# Exploring a nanobody interface with a putative pre-16S rRNA nuclease

The target, a putative pre-16S rRNA nuclease from Chloroflexota: MRTIGLDVGERRVGIAICDTAGILATPYSAIERKSLDRDILAISEIAAKEEVMRIVVGMPFSLDGSEGYQAKKTLIFYEAIKEAIVPIPVELWDERFSTDEAARRLAEAGVTPSRNKARLDASAAAVILQSYLDTNRMS

The starting nanobody, numbered sequentially rather than by an antibody scheme: QVQLQESGGGLVQAGGSLRLSCAASGNSRLLNYMGWYRQAPGKEREFVAAILRSGVTSYADSVKGRFTISRDNAKNTVYLQMNSLKPEDTAVYYCASAVGRYWGQGTQVTVSS

The two are predicted to dock like this:
């Protein structure tokens, strides 16, 4: 099941994609944010091109589980893309579940952080997506 | 459920213009993302242009500056104005909605030299 993961920042959205088996997340790209609607259109084009079946949006809760400024901004993005990209399901994923194990698995697969800002954002999205895939794997 | 019906295709000389229309009906939640794709003989289907209900647009590099996508939300109709047509624009043009989940039957555009 082709899934993409999104790391929604103020300036950029990091994008990661998984293999068709849904096992390994890899960095895909990052987009420079311009406006909510343009951001959504850019992601929709990727979803169409890659035949995406699910979108996972990282949710940056504060450590105590509260919704800080970034979490509220992410919810606005989530609601907008969820409405725009129907029928592709869009899920929130608590970034506090993004573990050292997910990052370690990516490093073992040769997926490492980059000094390039766009590549860093895509790598962060890959950690989020990998954590989702590891947790939701049927076992 | 969505129904998409293209019209406006035909034969035109290089440098000419055509305007395609796509009338859409059905579940309005599936009509936010609307787009045009094309397929030339022996080639894979390729993206041409897309538009959201908000009016924001995107174009393939090969058509930027020559093609304009627009929509009339009251009529659920999407248009593709194609100017400065070239023989390489010859293809069947498809209207699509819901991020490529629904497709029209296609309309033939032939650009002669």
């Amino acid at each position: 099941m082709r899934t993409i993961g999104l790391d929604v920042g103020e300036r950029r959205v990091g994008i990661a994609i998984c293999d068709t088996a849904g096992i390994l997340a890899t960095p895909y790209s990052a987009i420079e944010r311009k406006s909510l609607d343009r951001d959504i259109l850019a992601i929709s084009e990727i979803a169409a091109k890659e035949e995406v079946m699910r979108i996972v949006v990282g949710m940056p809760f504060s450590l105590d589980g509260s919704e800080g400024y970034q979490a509220k901004k992410t919810l606005i993005f989530y609601e907008a893309i969820k409405e725009a990209i129907v029928p592709i399901p869009v899920e929130l994923w608590d970034e506090r579940f993004s573990t050292d194990e997910a990052a370690r698995r990516l490093a073992e697969a040769g997926v490492t952080p980059s000094r390039n800002k766009a590549r860093l954002d895509a790598s962060a999205a890959a950690v989020i997506l990998q954590s989702y895939l590891d947790t939701n794997r049927m076992s | 459920q969505v129904q998409l019906q293209e019209s406006g295709g035909g034969l035109v000389q290089a440098g000419g213009s055509l305007r395609l229309s796509c009338a859409a009906s059905g579940n309005s939640r599936l009509l936010n993302y609307m787009g045009w794709y094309r397929q030339a003989p022996g080639k894979e289907r390729e993206f041409v242009a897309a538009i959201l209900r908000s009016g924001v647009t995107s174009y393939a590099d090969s058509v930027k500056g020559r093609f304009t996508i627009s929509r009339d939300n009251a009529k659920n109709t999407v248009y593709l104005q194609m100017n400065s047509l070239k023989p390489e624009d010859t293809a069947v043009y498809y209207c699509a909605s819901a991020v490529g989940r629904y497709w029209g039957q296609g309309t033939q555009v032939t650009v002669s030299s």

The site has two parts. One is a target helix that displays Ile40, Leu41, Ser44, Ala47 and Ala48 alongside the charged Asp37, Arg38 and Glu45. The other runs from Glu83 and Ala84, at the end of another helix, into a hydrophobic loop spanning Ile85 to Ile88. The nanobody's CDR2 meets the first part, while CDR1 and CDR3 reach both. All structures and binding effects here are computed and would need confirming by experiment.

1. A50L enlarges the binder's Ala50, a CDR2 residue that only grazes the target's Leu41 and Glu45. The model predicts severely impaired binding, so the starting design remains the running best. No reliable bound structure emerges, perhaps because there is no room for leucine so close to the helix.

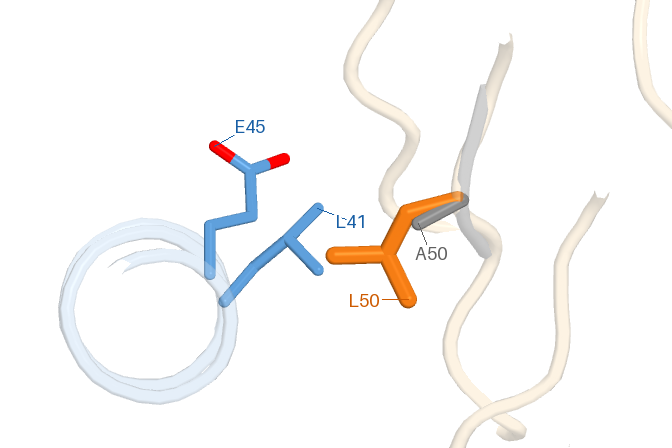
A50L overlaid on the earlier pose, with the old side chain gray, the new one orange and target Leu41 and Glu45 blue. These views use one predicted model apiece and draw its polar contacts as dashes; the text counts only contacts that most of the models share.

2. L30M changes CDR1's Leu30, which rests against the target's Val86 and Pro87. Predicted recognition improves, and this mutant becomes the running best. Met30 leans on Pro87 alone, so added contacts do not explain the gain. Its flexible, unbranched chain may simply fit the loop more comfortably.

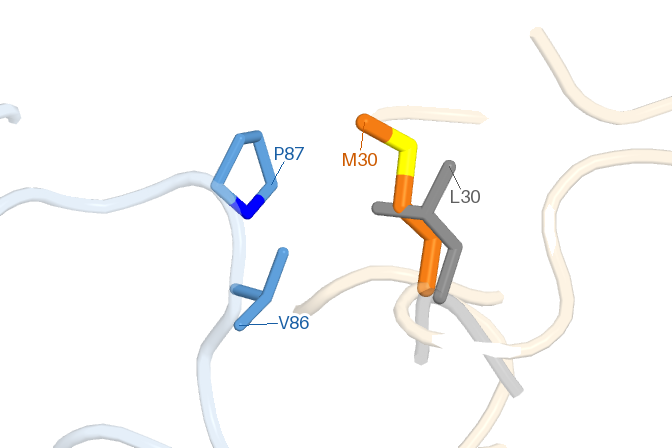
L30M beside target Val86 and Pro87.

3. T57S removes a methyl group from CDR2's Thr57, which lies at the fringe of the target's Arg38 and Leu41. The complex is expected to be more stable, and the substitution is kept. The backbone of Ser57 now hydrogen bonds to Arg38, suggesting that losing the branch lets the main chain settle into a better position.

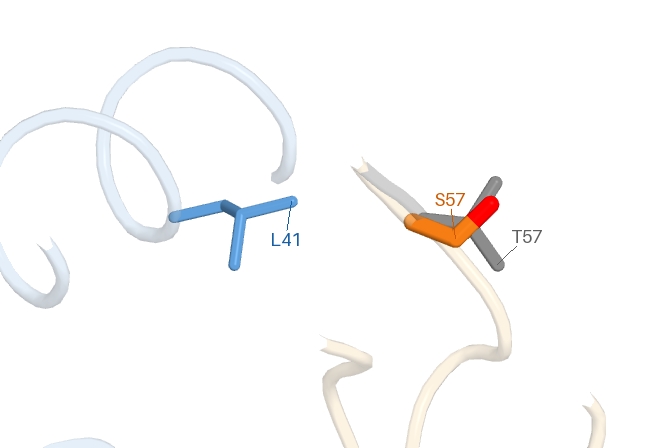
T57S near target Leu41.

4. M30L/S58K returns the binder's Met30, which contacts target Pro87, to leucine. It also replaces CDR2's Ser58, which touches target Leu41 and hydrogen bonds to Glu45. Modelled binding deteriorates sharply, and the pair is dropped. The nanobody has no convincing placement. Since the starting design accommodates Leu30, suspicion falls on lysine, which may be too long despite a charge that complements Glu45.

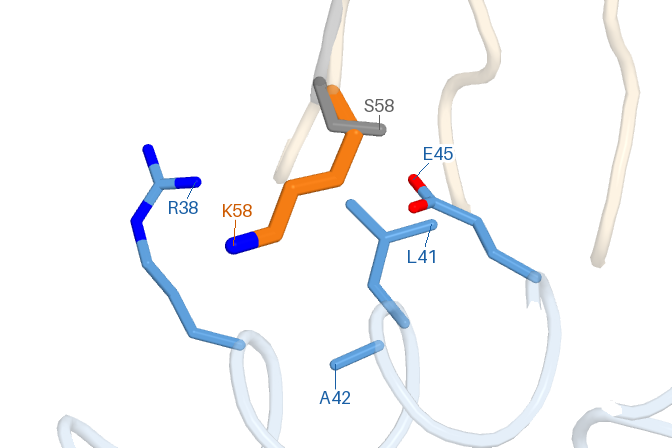
S58K overlaid on the earlier pose, with target Arg38, Leu41, Ala42 and Glu45.

5. S58K/R101I again replaces the binder serine facing Leu41 and Glu45, and also changes CDR3's Arg101, which lies against target Pro87. The interaction is predicted to be strongly disfavoured, and neither substitution is kept. Once more the bound arrangement is uncertain. Lys58 is the common factor with mutant 4, although it is never tested alone.

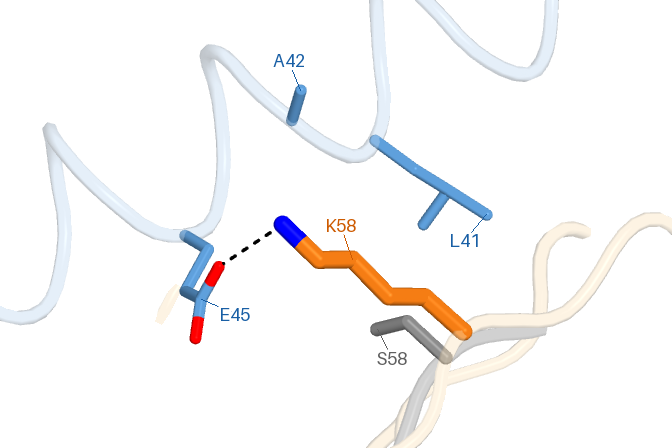
S58K with target Leu41, Ala42 and Glu45.

6. L52V shortens CDR2's Leu52, which nestles against the target's Ile40 and Leu41. Computed binding is greatly impaired, so leucine stays. The model cannot settle on a complex. Valine is also hydrophobic, but it branches nearer the backbone and probably cannot reach across this patch.

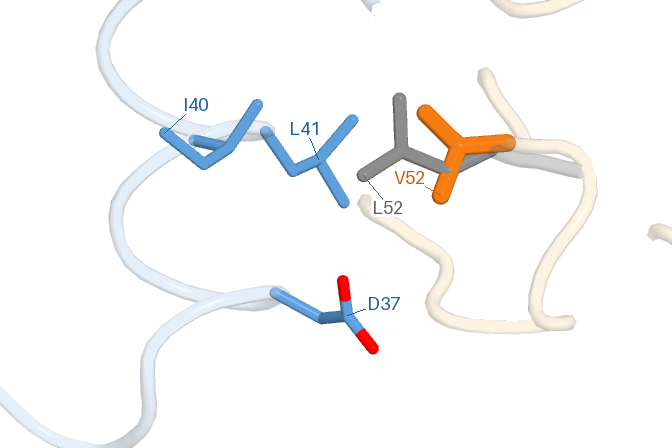
L52V overlaid on the earlier pose, with target Asp37, Ile40 and Leu41.

7. Y33P/L52E replaces CDR1's Tyr33, which covers the target's Leu41, Ser44 and Glu45, along with the binder leucine beside Ile40 and Leu41. Predicted recognition is far poorer than in the running best, and the mutant is discarded. There is no trustworthy structure to inspect, and either change could be responsible. Proline removes the aromatic ring and constrains the backbone, while glutamate brings charge to a hydrophobic patch near target Asp37.

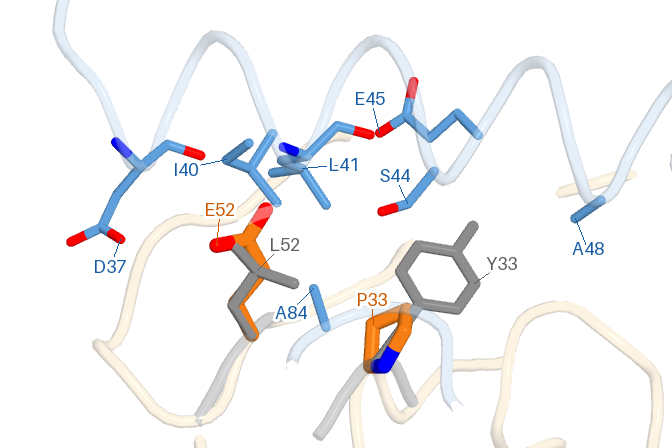
Y33P/L52E overlaid on the earlier pose, with target residues including Ile40, Leu41, Ser44 and Glu45.

8. A50V/S54I enlarges two CDR2 residues: Ala50, in glancing contact with the target's Leu41 and Glu45, and Ser54, which hydrogen bonds to its Asp37. The complex is expected to be much less stable, and both changes are rejected. No clear binding mode appears. Crowding at position 50 would agree with mutant 1, but Ile54 may contribute.

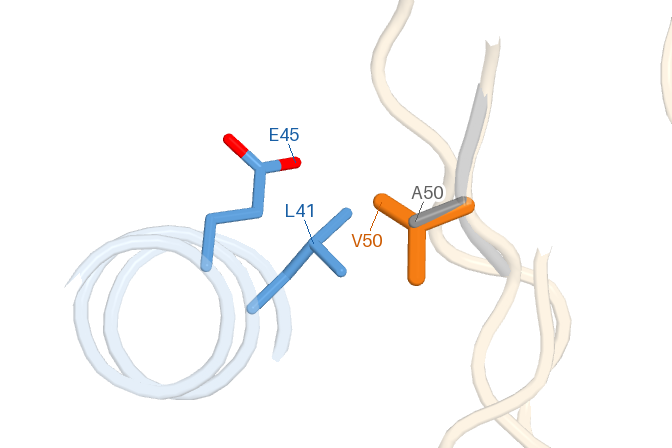
A50V overlaid on the earlier pose, with target Leu41 and Glu45.

9. S54V removes the binder hydroxyl that bonds to target Asp37. Modelled binding remains comparable, and the running best keeps its serine. Val54 sits against Asp37 without the hydrogen bond, so that bond appears dispensable. This tolerance for a branched side chain also points toward Val50 as the trouble in mutant 8.

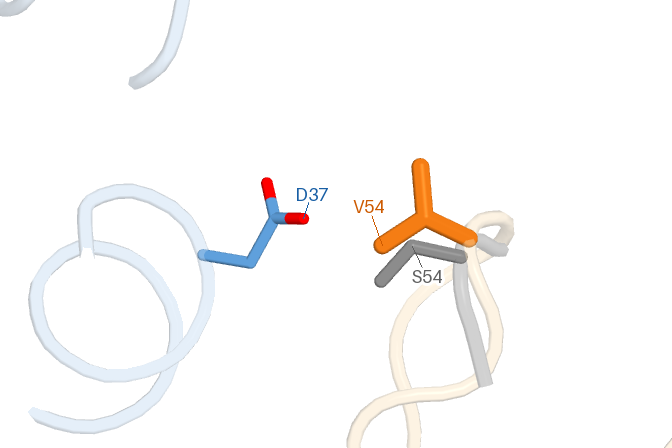
S54V beside target Asp37.

10. V99T swaps a methyl for a hydroxyl on CDR3's Val99, which sits among the target's Ala47, Ala48, Ile85 and Ile88. The interaction is predicted to be disfavoured, and valine is retained. Thr99 touches Ser44, Ala48 and Ile85 but gives up Ala47 and Ile88, while binder Asn32 gains a hydrogen bond to the backbone of target Ala84. With the shape nearly unchanged, the likely cost is placing a polar group in nonpolar surroundings.

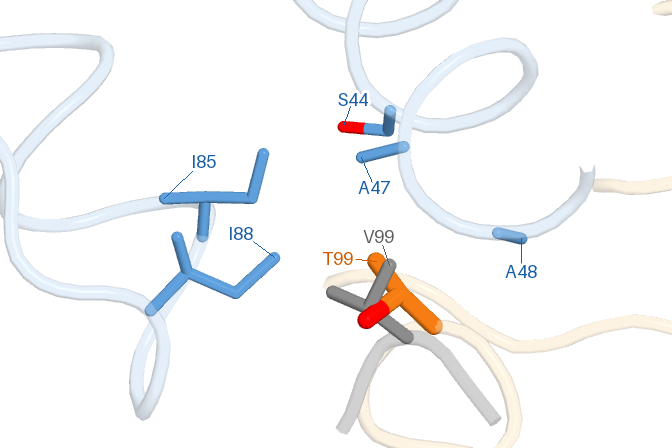
V99T among target Ser44, Ala47, Ala48, Ile85 and Ile88.

11. Y33F/V56T takes the hydroxyl off the binder's Tyr33, over target Leu41, Ser44 and Glu45, and introduces one at CDR2's Val56, against target Asp37 and Arg38. The model predicts improved binding, making this the running best. Phe33 keeps those neighbours, adds target Ala48 and forms a backbone-to-backbone hydrogen bond with target Ala84. Thr56 touches the same pair as before. The ring may seat better, and threonine may suit its charged neighbours, but their contributions cannot be separated.

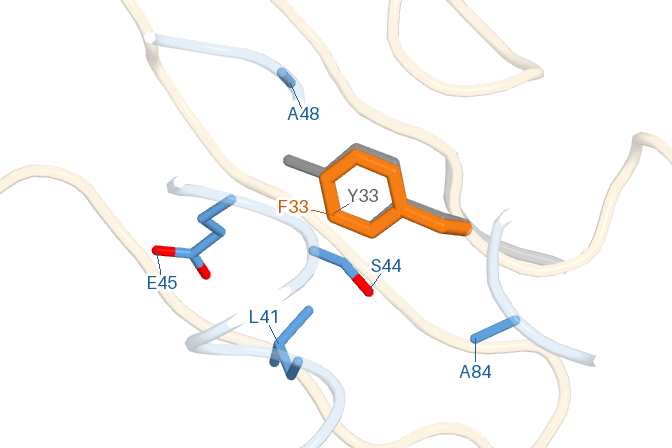
Y33F with target Leu41, Ser44, Glu45, Ala48 and Ala84.

12. L52F/R101Y puts aromatic rings in place of the binder's Leu52, now touching target Asp37, Ile40 and Leu41, and its Arg101, lying along target Pro87 and Ile88. Computed recognition is much poorer, and the pair is set aside. The nanobody cannot be placed with confidence. Phenylalanine may overfill the space that leucine occupies, though tyrosine could also be at fault.

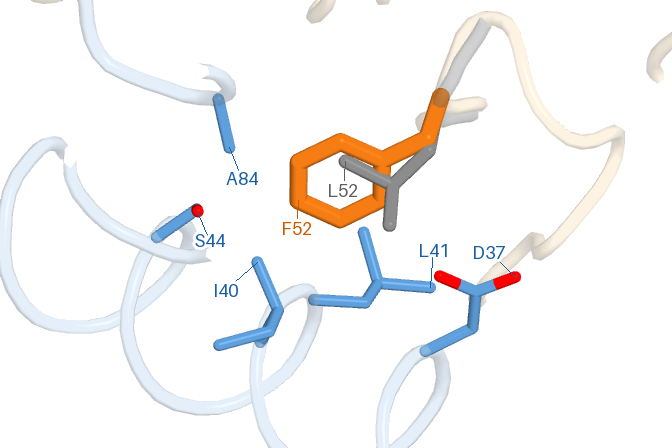
L52F overlaid on the earlier pose, with target Asp37, Ile40, Leu41, Ser44 and Ala84.

13. R29E/A98L alters two peripheral binder residues. CDR1's Arg29 brushes the target's Glu83 and Val86, and CDR3's Ala98 skims its Val86 and Pro87. The complex is expected to be far less stable, so neither change is carried forward. Glu29 makes only faint contact with Val86, as does Leu98 with target Ala48. Elsewhere, binder Thr56 gains a hydrogen bond to Asp37, but Phe33 loses its bond to Ala84, Leu52 leaves Asp37 and Val99 leaves Ala47. The added bulk or the reversed charge may shift the whole interface.

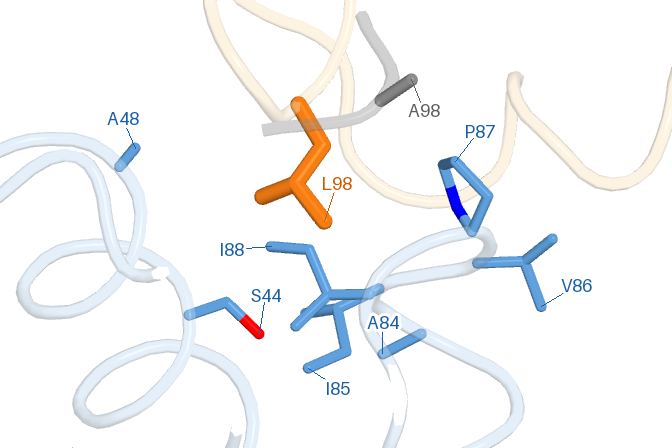
A98L with target Ser44, Ala48 and Ala84 through Ile88.

14. S58G strips away the binder side chain that touches target Leu41 and hydrogen bonds to Glu45. Predicted binding deteriorates greatly, and serine stays. Gly58 hardly reaches Arg38, Leu41 or Glu45. The binder's Arg29 and framework Phe47 pick up contacts with Val86 and Glu45 respectively, but its Phe33 loses both Ala48 and the bond to Ala84. Serine probably helps hold the nanobody in register, and glycine's flexibility may add to the loss.

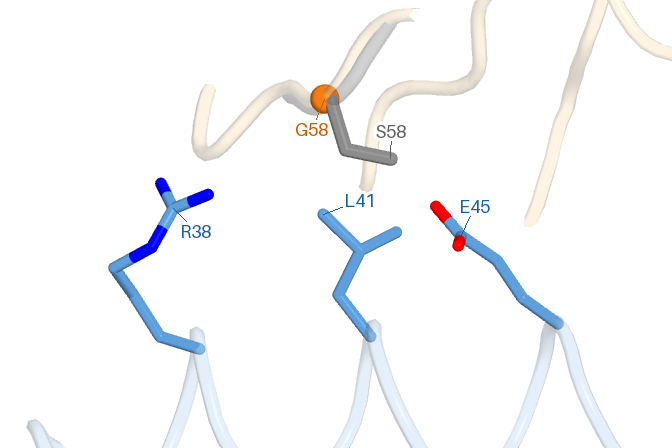
S58G near target Arg38, Leu41 and Glu45.

15. T56A/S57A trims the binder's Thr56, which contacts target Asp37 and Arg38, and its Ser57, whose backbone bonds to Arg38. The modelled interaction is essentially unaffected, and the running best stands. Ala56 keeps the Asp37 contact and Ala57 preserves the backbone bond, so neither hydroxyl seems essential.

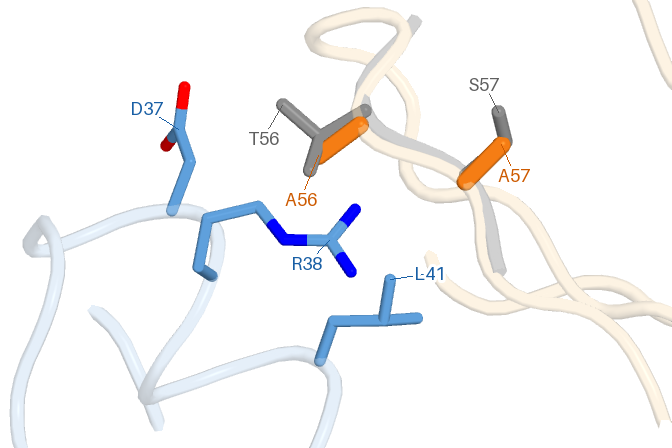
T56A/S57A with target Asp37, Arg38 and Leu41.

The best design overall is mutant 11, which carries L30M/Y33F/V56T/T57S. It has a confidently modelled interface and is predicted to bind far better than the starting nanobody.

Its sequence: QVQLQESGGGLVQAGGSLRLSCAASGNSRMLNFMGWYRQAPGKEREFVAAILRSGTSSYADSVKGRFTISRDNAKNTVYLQMNSLKPEDTAVYYCASAVGRYWGQGTQVTVSS

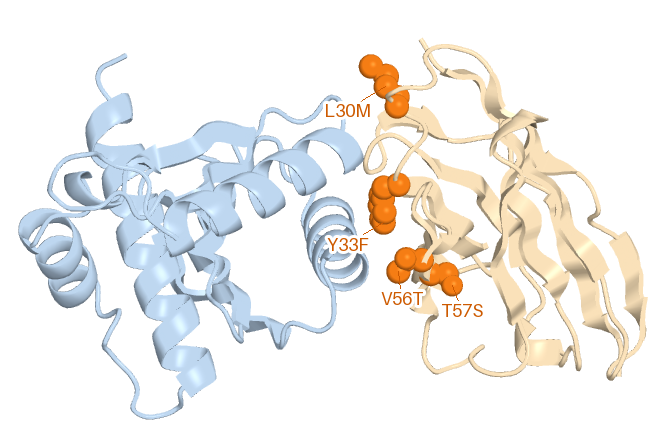
The final complex, with the target pale blue, the binder pale orange and side chains that differ from the start as orange spheres.

Against this target, the predictions favour a closely fitted hydrophobic centre. The binder's Phe33 and Leu52 cover the helix around target Leu41, and its nonpolar Val99 sits between that helix and target Ile85 and Ile88. Binder Met30 and Arg101 lie against the loop at Pro87, with methionine preferred to leucine at position 30.

In CDR2, the predictions favour small residues: alanine at 50, a short unbranched side chain at 57 whose backbone can bond to target Arg38, and serine at 58 to pair with target Glu45. Binder positions 54 and 56 look more forgiving. The changes to avoid are added bulk at 50, a shorter side chain at 52, glycine at 58 and polarity at 99. Lysine at 58 and charged or aromatic residues at 52 also look unpromising, though that evidence comes only from paired substitutions.